Redesigning a nanobody against a PepSY domain-containing protein

The target is a PepSY domain-containing protein from Gammaproteobacteria.

Target sequence: MLLLVGSAVGDQPWESLHGEVRRGEVVPLDTILDWLEAHYIGDVLEVEVEREDGYVEYEIKLLGPQGQVVEFEFDGHNGQLMAIEGVRINDMRR

Starting nanobody, numbered sequentially along the chain: QLQLVESGGGLVQPGGSLRLSCEASGFTVEDYFMGWYRQAPGKQRELVAYIAVEGETTYADSVKGRFTISRDNAKNTVYLQMNSLRPEDTAIYYCAKLTMRGNRVKDAYWGKGTPVTVSS

A model of the two together, with the target as the first chain:
């Protein structure tokens, strides 16, 4: 039991992503990045994939023109923007 | 320091209307899912409506067509327009900043609530 809890907490964030995208379970990252470029000014600094109980979330950090780092959280299954965290976010809206 | 302050509640007759307001401070409502919940005496708090970061809205079946959630990003305020009110809408209404996983609310930061009574 303890081994199952400790070992089976979840997959590594990226291990199964390719298969999930091919099966239509997760929105391709490029779709998310295209949306971001269309709506916000900034350079992509980091992309992270978070998982919990079969849910996939993309977390994308952009570097804004004033040096601000703003994090965008997207639902990986439907591509919906879930939250934006940071400062001077409005200066990055297109 | 995050704060949500609801207002606009009160006593109204069946068939009447009210507009609830939720003024936020410490964060920007445009950047989060924002919602309204309600809690009637002796019942669990239940979702009424939410508005997504991108502006799409979702409603509980019991209020569809009667209630409208909206926001004014310049005032950092979320609204709930309640029309055709019924006695079963009587509750304390709470504004919430929501953390979502898909269609499921994972966590909520609650306001203090504003009471609504629908009675003759």

All structures and binding outcomes here are computed predictions, not laboratory measurements.

Round 1 changes the nanobody's E to D at position 56 and R to S at position 101. E56 only grazes target Q80, while R101, in CDR3, forms salt bridges with target E52 and E57 and rests against Y55. The calculation strongly disfavors the pair and finds no reliable binding pose. Losing a positive charge beside those glutamates is the likeliest cause, though the changes are not separated.

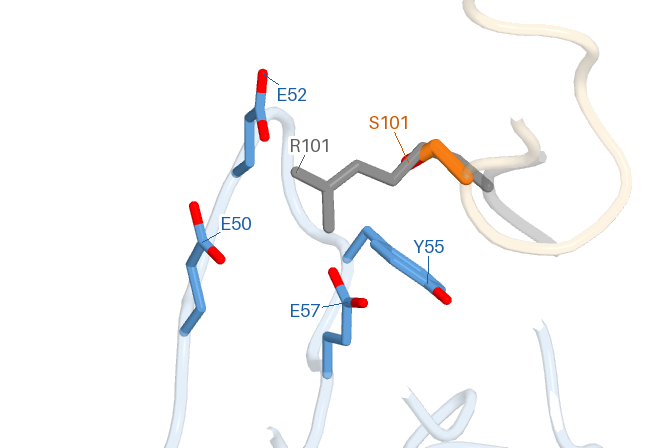
R to S at position 101 near target E50, E52, Y55 and E57, with the old side chain gray, the new one orange and target residues blue. The close-ups each come from a single predicted structure, whose polar contacts are dashed; a bond that most other predictions lack is treated as absent in the text.

Round 2 changes D to R at position 31 and Y to M at position 32, both in CDR1. D31 makes a backbone hydrogen bond with target I84 and a salt bridge with R93, and Y32 lies against target A83. Binding is predicted to weaken greatly, and the pose becomes uncertain. An arginine facing target R93 may turn attraction into repulsion.

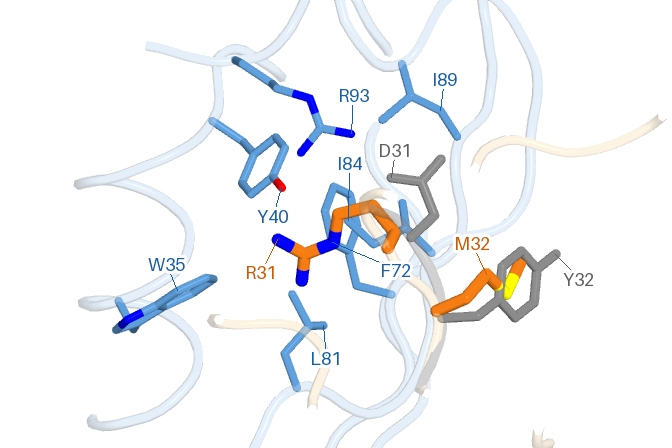
D to R at position 31 and Y to M at position 32, overlaid on the earlier pose near target I84, I89 and R93.

Round 3 changes Y to H at position 32, beside target A83, and V to Y at position 53, where CDR2 meets target L81 and M82. This is predicted to destabilize the complex severely, leaving no dependable pose. Tyrosine may be too bulky for the valine's hydrophobic site, but either change could be responsible.

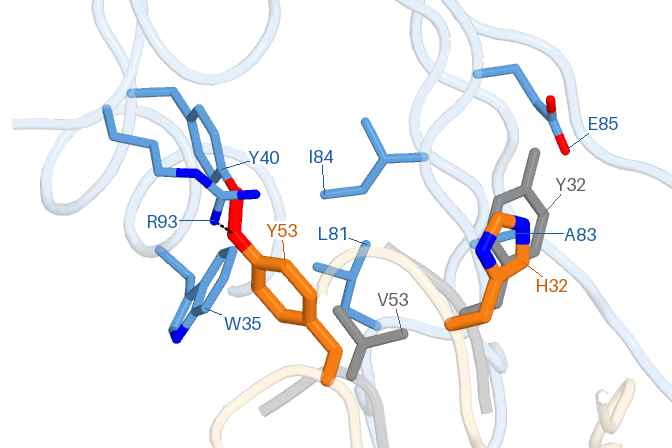
Y to H at position 32 and V to Y at position 53, with target W35, L81, A83 and I84.

Round 4 changes F to L at position 33 and G to A at position 102. F33 sits against target Q80 and M82, while G102 skims target Y55, D75 and M82. The calculation heavily disfavors the variant and cannot place it reliably. Lost aromatic packing or a less flexible CDR3 could be the reason.

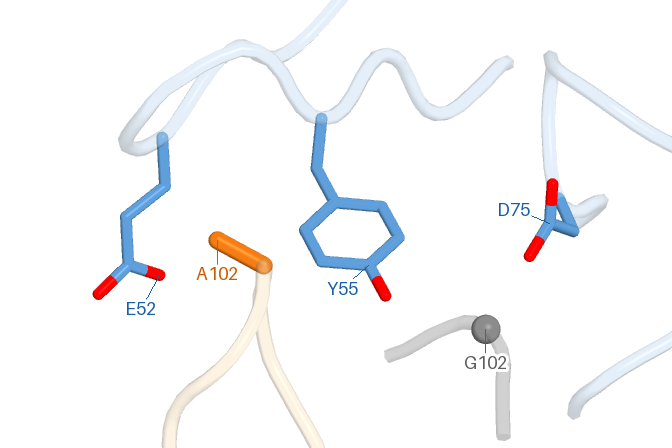
G to A at position 102, overlaid on the earlier pose near target E52, Y55 and D75.

Round 5 changes G to F at position 102 and N to G at position 103. G102 has only glancing contacts, and N103 has no lasting ones. The pair is predicted to strengthen binding and replaces the starting design as the baseline. F102 spreads across target E50, R51, E52, Y55 and E57, and its backbone hydrogen bonds to E57. The nanobody's R101 leaves target E52 and Y55 and gains salt bridges with E50 and E59. The ring probably covers unused strand surface, while G103 may help the loop bend.

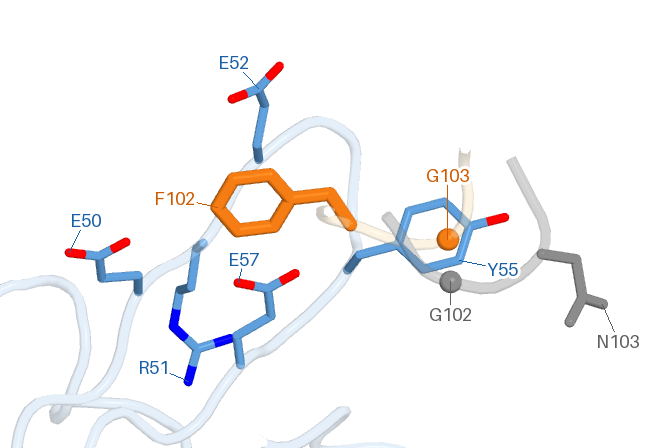
G to F at position 102 and N to G at position 103 near target E50, R51, E52, Y55 and E57, with the old binder overlaid on the new pose.

Round 6 changes E to Y at position 54 and F to H at position 102. E54 leans on target W35 and L81, and F102 covers the patch around target Y55. Binding is predicted to weaken sharply, with no trustworthy pose. The smaller, more polar histidine may cover that patch poorly, or the tyrosine may crowd its neighbors.

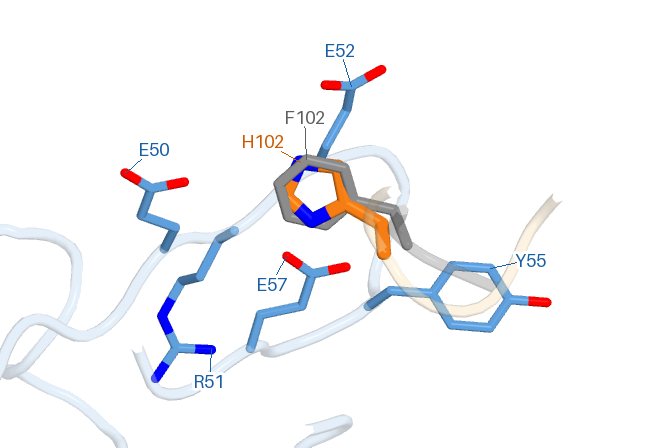
F to H at position 102, overlaid on the earlier pose near target E50, R51, E52, Y55 and E57.

Round 7 changes D to I at position 31, where the aspartate contacts target I84 and pairs with R93. The calculation disfavors it and leaves the pose unresolved. Isoleucine cannot form the salt bridge, so this result, like round 2, suggests that the negative charge matters.

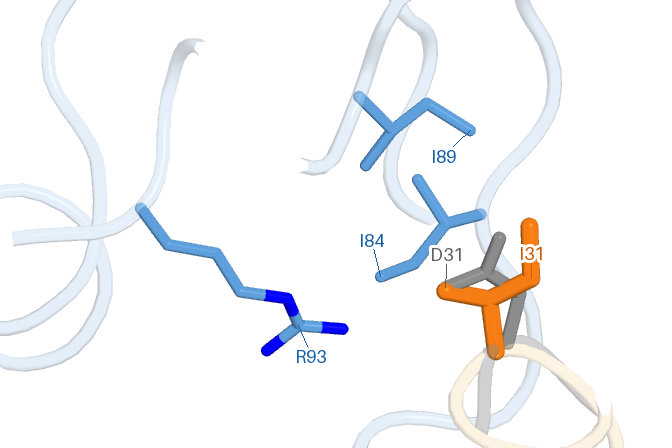
D to I at position 31, with target I84, I89 and R93.

Round 8 changes E to L at position 30 and F to M at position 33. E30 forms a salt bridge with target R93, and F33 contacts target Q80 and M82. The pair is predicted to destabilize the complex. L30 still touches R93 but without the charge pairing, and M33 keeps only M82. The nanobody's D31 also loses packing against target I84, and its Y32 loses contact with target E85. Together, the changes seem to loosen CDR1.

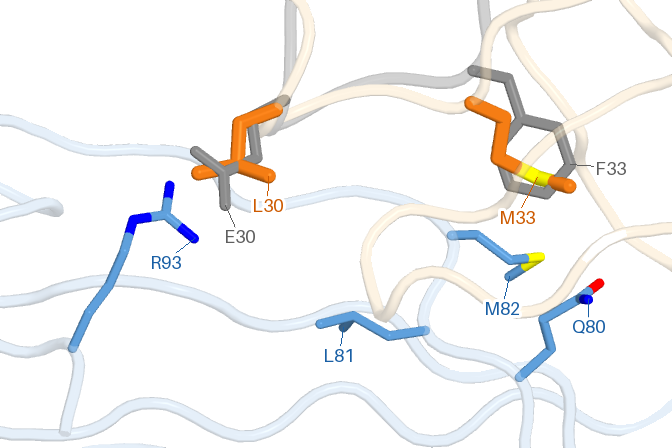
E to L at position 30 and F to M at position 33, with target Q80, L81, M82 and R93.

Round 9 changes Y to H at position 32 alone. In this baseline, Y32 touches and hydrogen bonds to target E85. The calculation favors the change, and it is kept. The pose shifts, H32 only brushes target M82 through E85, and the nanobody's R101 loses its salt bridge to target E59. These contacts do not explain the gain. The result does cast suspicion on the nanobody's Y53 in round 3, although the baseline differs.

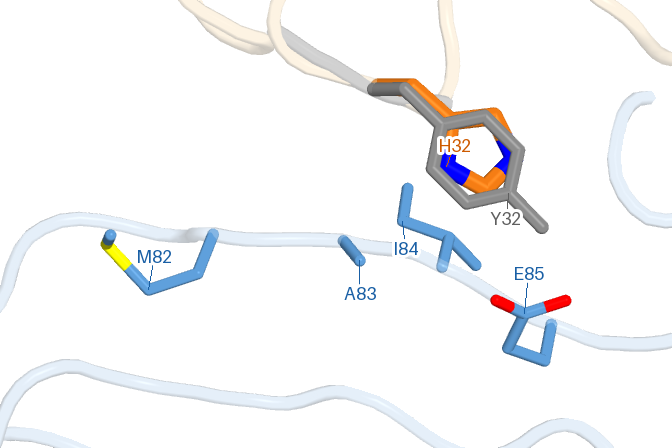
Y to H at position 32 near target M82 through E85, with the old binder overlaid on the new pose.

Round 10 changes R to K at position 104, where the arginine lightly touches target P13, W14 and D53. Predicted binding is essentially unchanged, so the baseline keeps R104. The pose moves and K104 finds no stable partner, suggesting that this position contributes little at this stage.

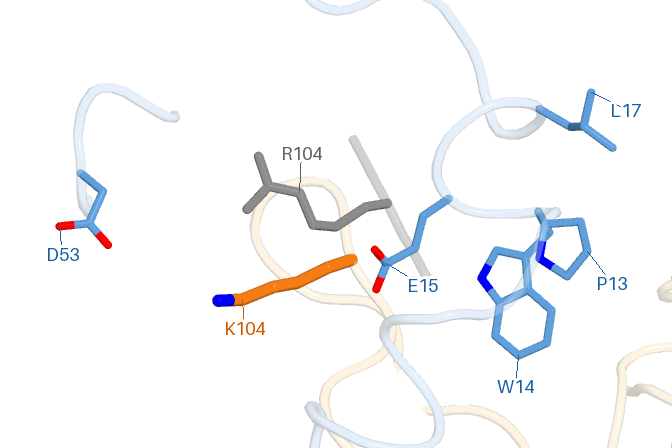
R to K at position 104, with target P13, W14, E15, L17 and D53.

Round 11 changes R to N at position 101, where the arginine now pairs with target E50 and E57. Binding is predicted to weaken greatly, and no clear pose emerges. Asparagine is short and neutral, like the serine of round 1, which points to a need for reach and positive charge.

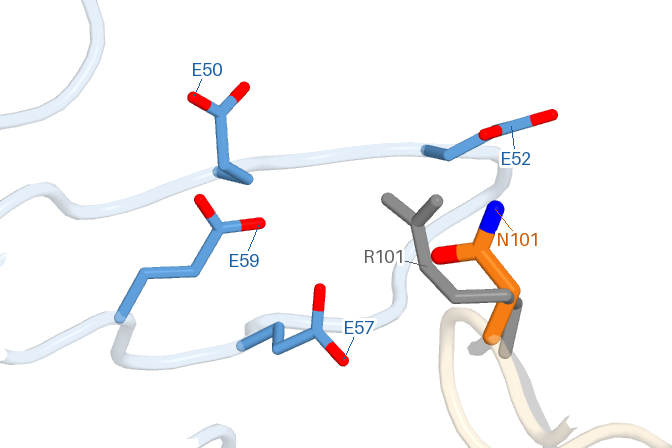
R to N at position 101, with target E50, E52, E57 and E59.

Round 12 changes M to I at position 100, which rests on target M82. This is predicted to stabilize the complex and joins the baseline. The pose shifts, but I100 has the same partner. A stiffer, branched side chain may fit better, though the contacts do not show why.

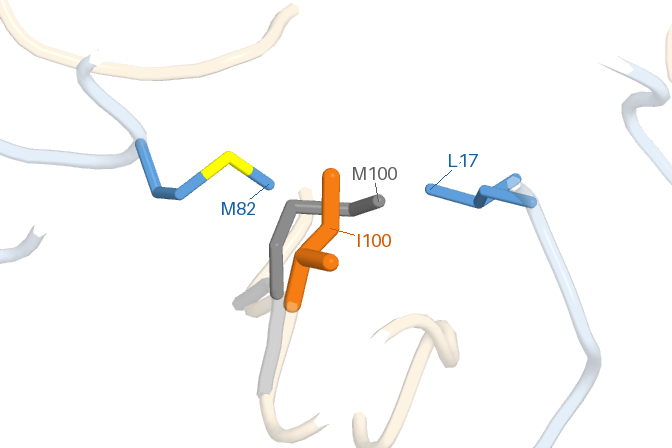
M to I at position 100, with target L17 and M82.

Round 13 changes Y to D at position 50 and V to L at position 105. Y50 lies against target L4, which V105 just reaches. The pair is predicted to strengthen binding, and both changes carry forward. In a shifted pose, D50 hydrogen bonds to target H18, while L105 presses on target W14 and makes a backbone hydrogen bond to E15. The nanobody's F33 gains contact with target W14 and Q80, and its framework L47 with target L17. Engaging this helix probably explains the gain, though neither change can be credited alone.

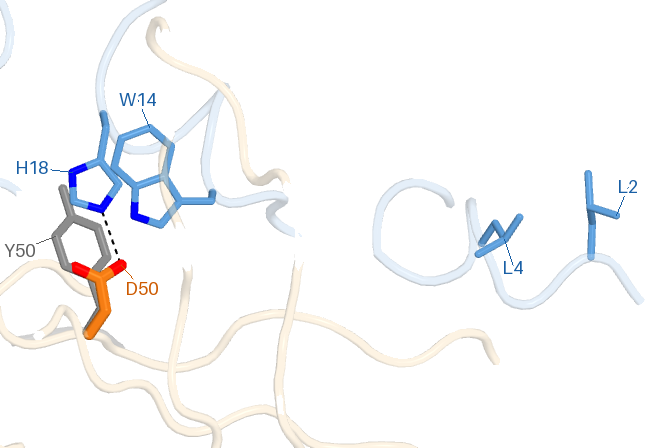
Y to D at position 50, with target L2, L4, W14 and H18.

Round 14 changes I to E at position 100 and R to L at position 104. I100 now nestles against target W14 and M82, while R104 touches target E15 and forms a salt bridge with E52. The calculation strongly disfavors the pair. E100 merely grazes target E57 and E73, as L104 does target E15. Also lost are the nanobody's F33 contact with target W14, its R101 salt bridge to target E73 and its L105 hydrogen bond to target E15. Adding an acid and removing a base near so many glutamates probably compounds the loss of hydrophobic packing.

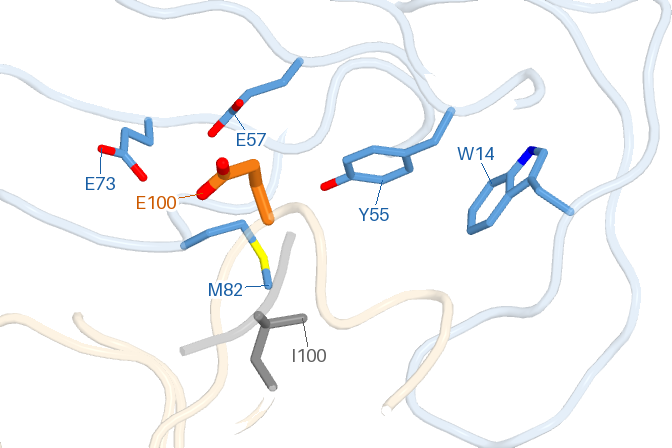
I to E at position 100, with target W14, Y55, E57, E73 and M82.

Round 15 changes T to S at position 58 and, again, I to E at position 100. T58 contacts target L17 and H18, and I100 contacts target W14 and M82. The complex is predicted to be greatly destabilized, with no reliable pose. E100 is common to this round and the previous one, making a charge at this hydrophobic site the main suspect.

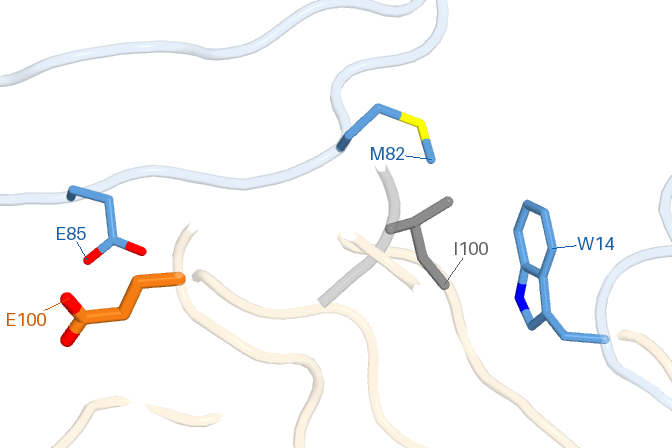
I to E at position 100, overlaid on the earlier pose near target W14, M82 and E85.

Round 16 changes H to D at position 32, where the histidine brushes target M82 through E85. Binding is predicted to weaken. D32 keeps only faint contact with M82 and A83, and new contacts elsewhere with target V9 and Y40 do not compensate. Repulsion from target E85 is a plausible cause.

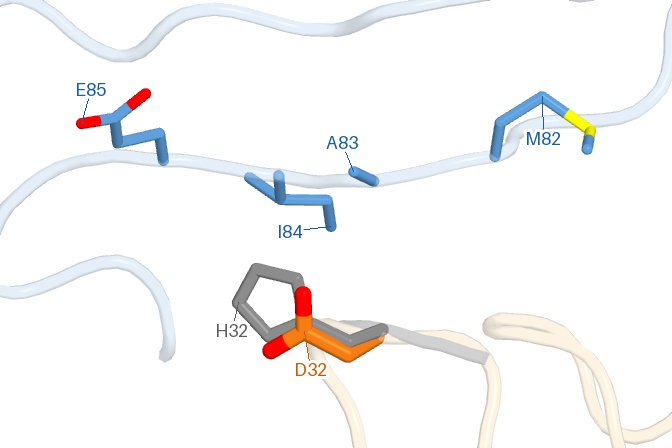
H to D at position 32, with target M82 through E85.

The best design is the baseline from round 13, which the calculation strongly favors over the start. Its new residues are H32, D50, I100, F102, G103 and L105, and its interface is confidently predicted.

Final nanobody: QLQLVESGGGLVQPGGSLRLSCEASGFTVEDHFMGWYRQAPGKQRELVADIAVEGETTYADSVKGRFTISRDNAKNTVYLQMNSLRPEDTAIYYCAKLTIRFGRLKDAYWGKGTPVTVSS

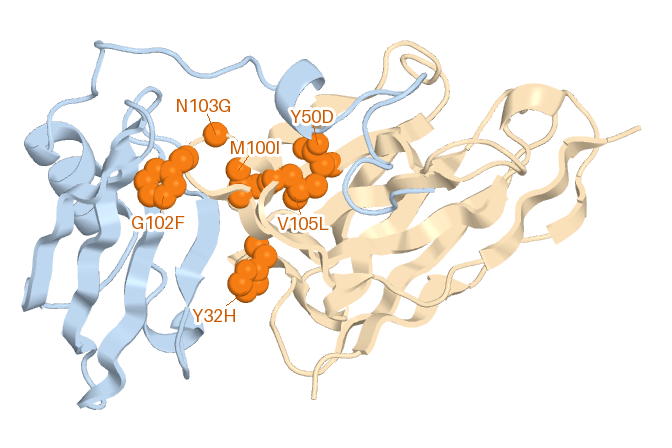
The final complex, with the target pale blue, the nanobody pale orange and side chains that differ from the start as orange spheres.

Against this target, the predictions favor matched charges around a hydrophobic center. The binder's R101 meets target E50, E57, E59 and E73, and its R104 meets target E52, with a large aromatic residue at position 102 covering the same strands. Acidic residues at binder positions 30 and 31 pair with target R93.

For the center, the predictions favor nonpolar side chains. The binder's F33 and I100 span target W14 and M82, and its compact V53 fits against target L81, M82 and I84, while E54 rests on target W35 and L81. Along the target helix from W14 to H18, binder L47, T58 and L105 supply packing and D50 a hydrogen bond.

The predictions argue against removing the charge at binder position 31 or 101, or placing an acid at 32. On the less certain evidence of paired changes, they also discourage an acid at 100, extra bulk at 53 and replacing the phenylalanine at 33 or 102.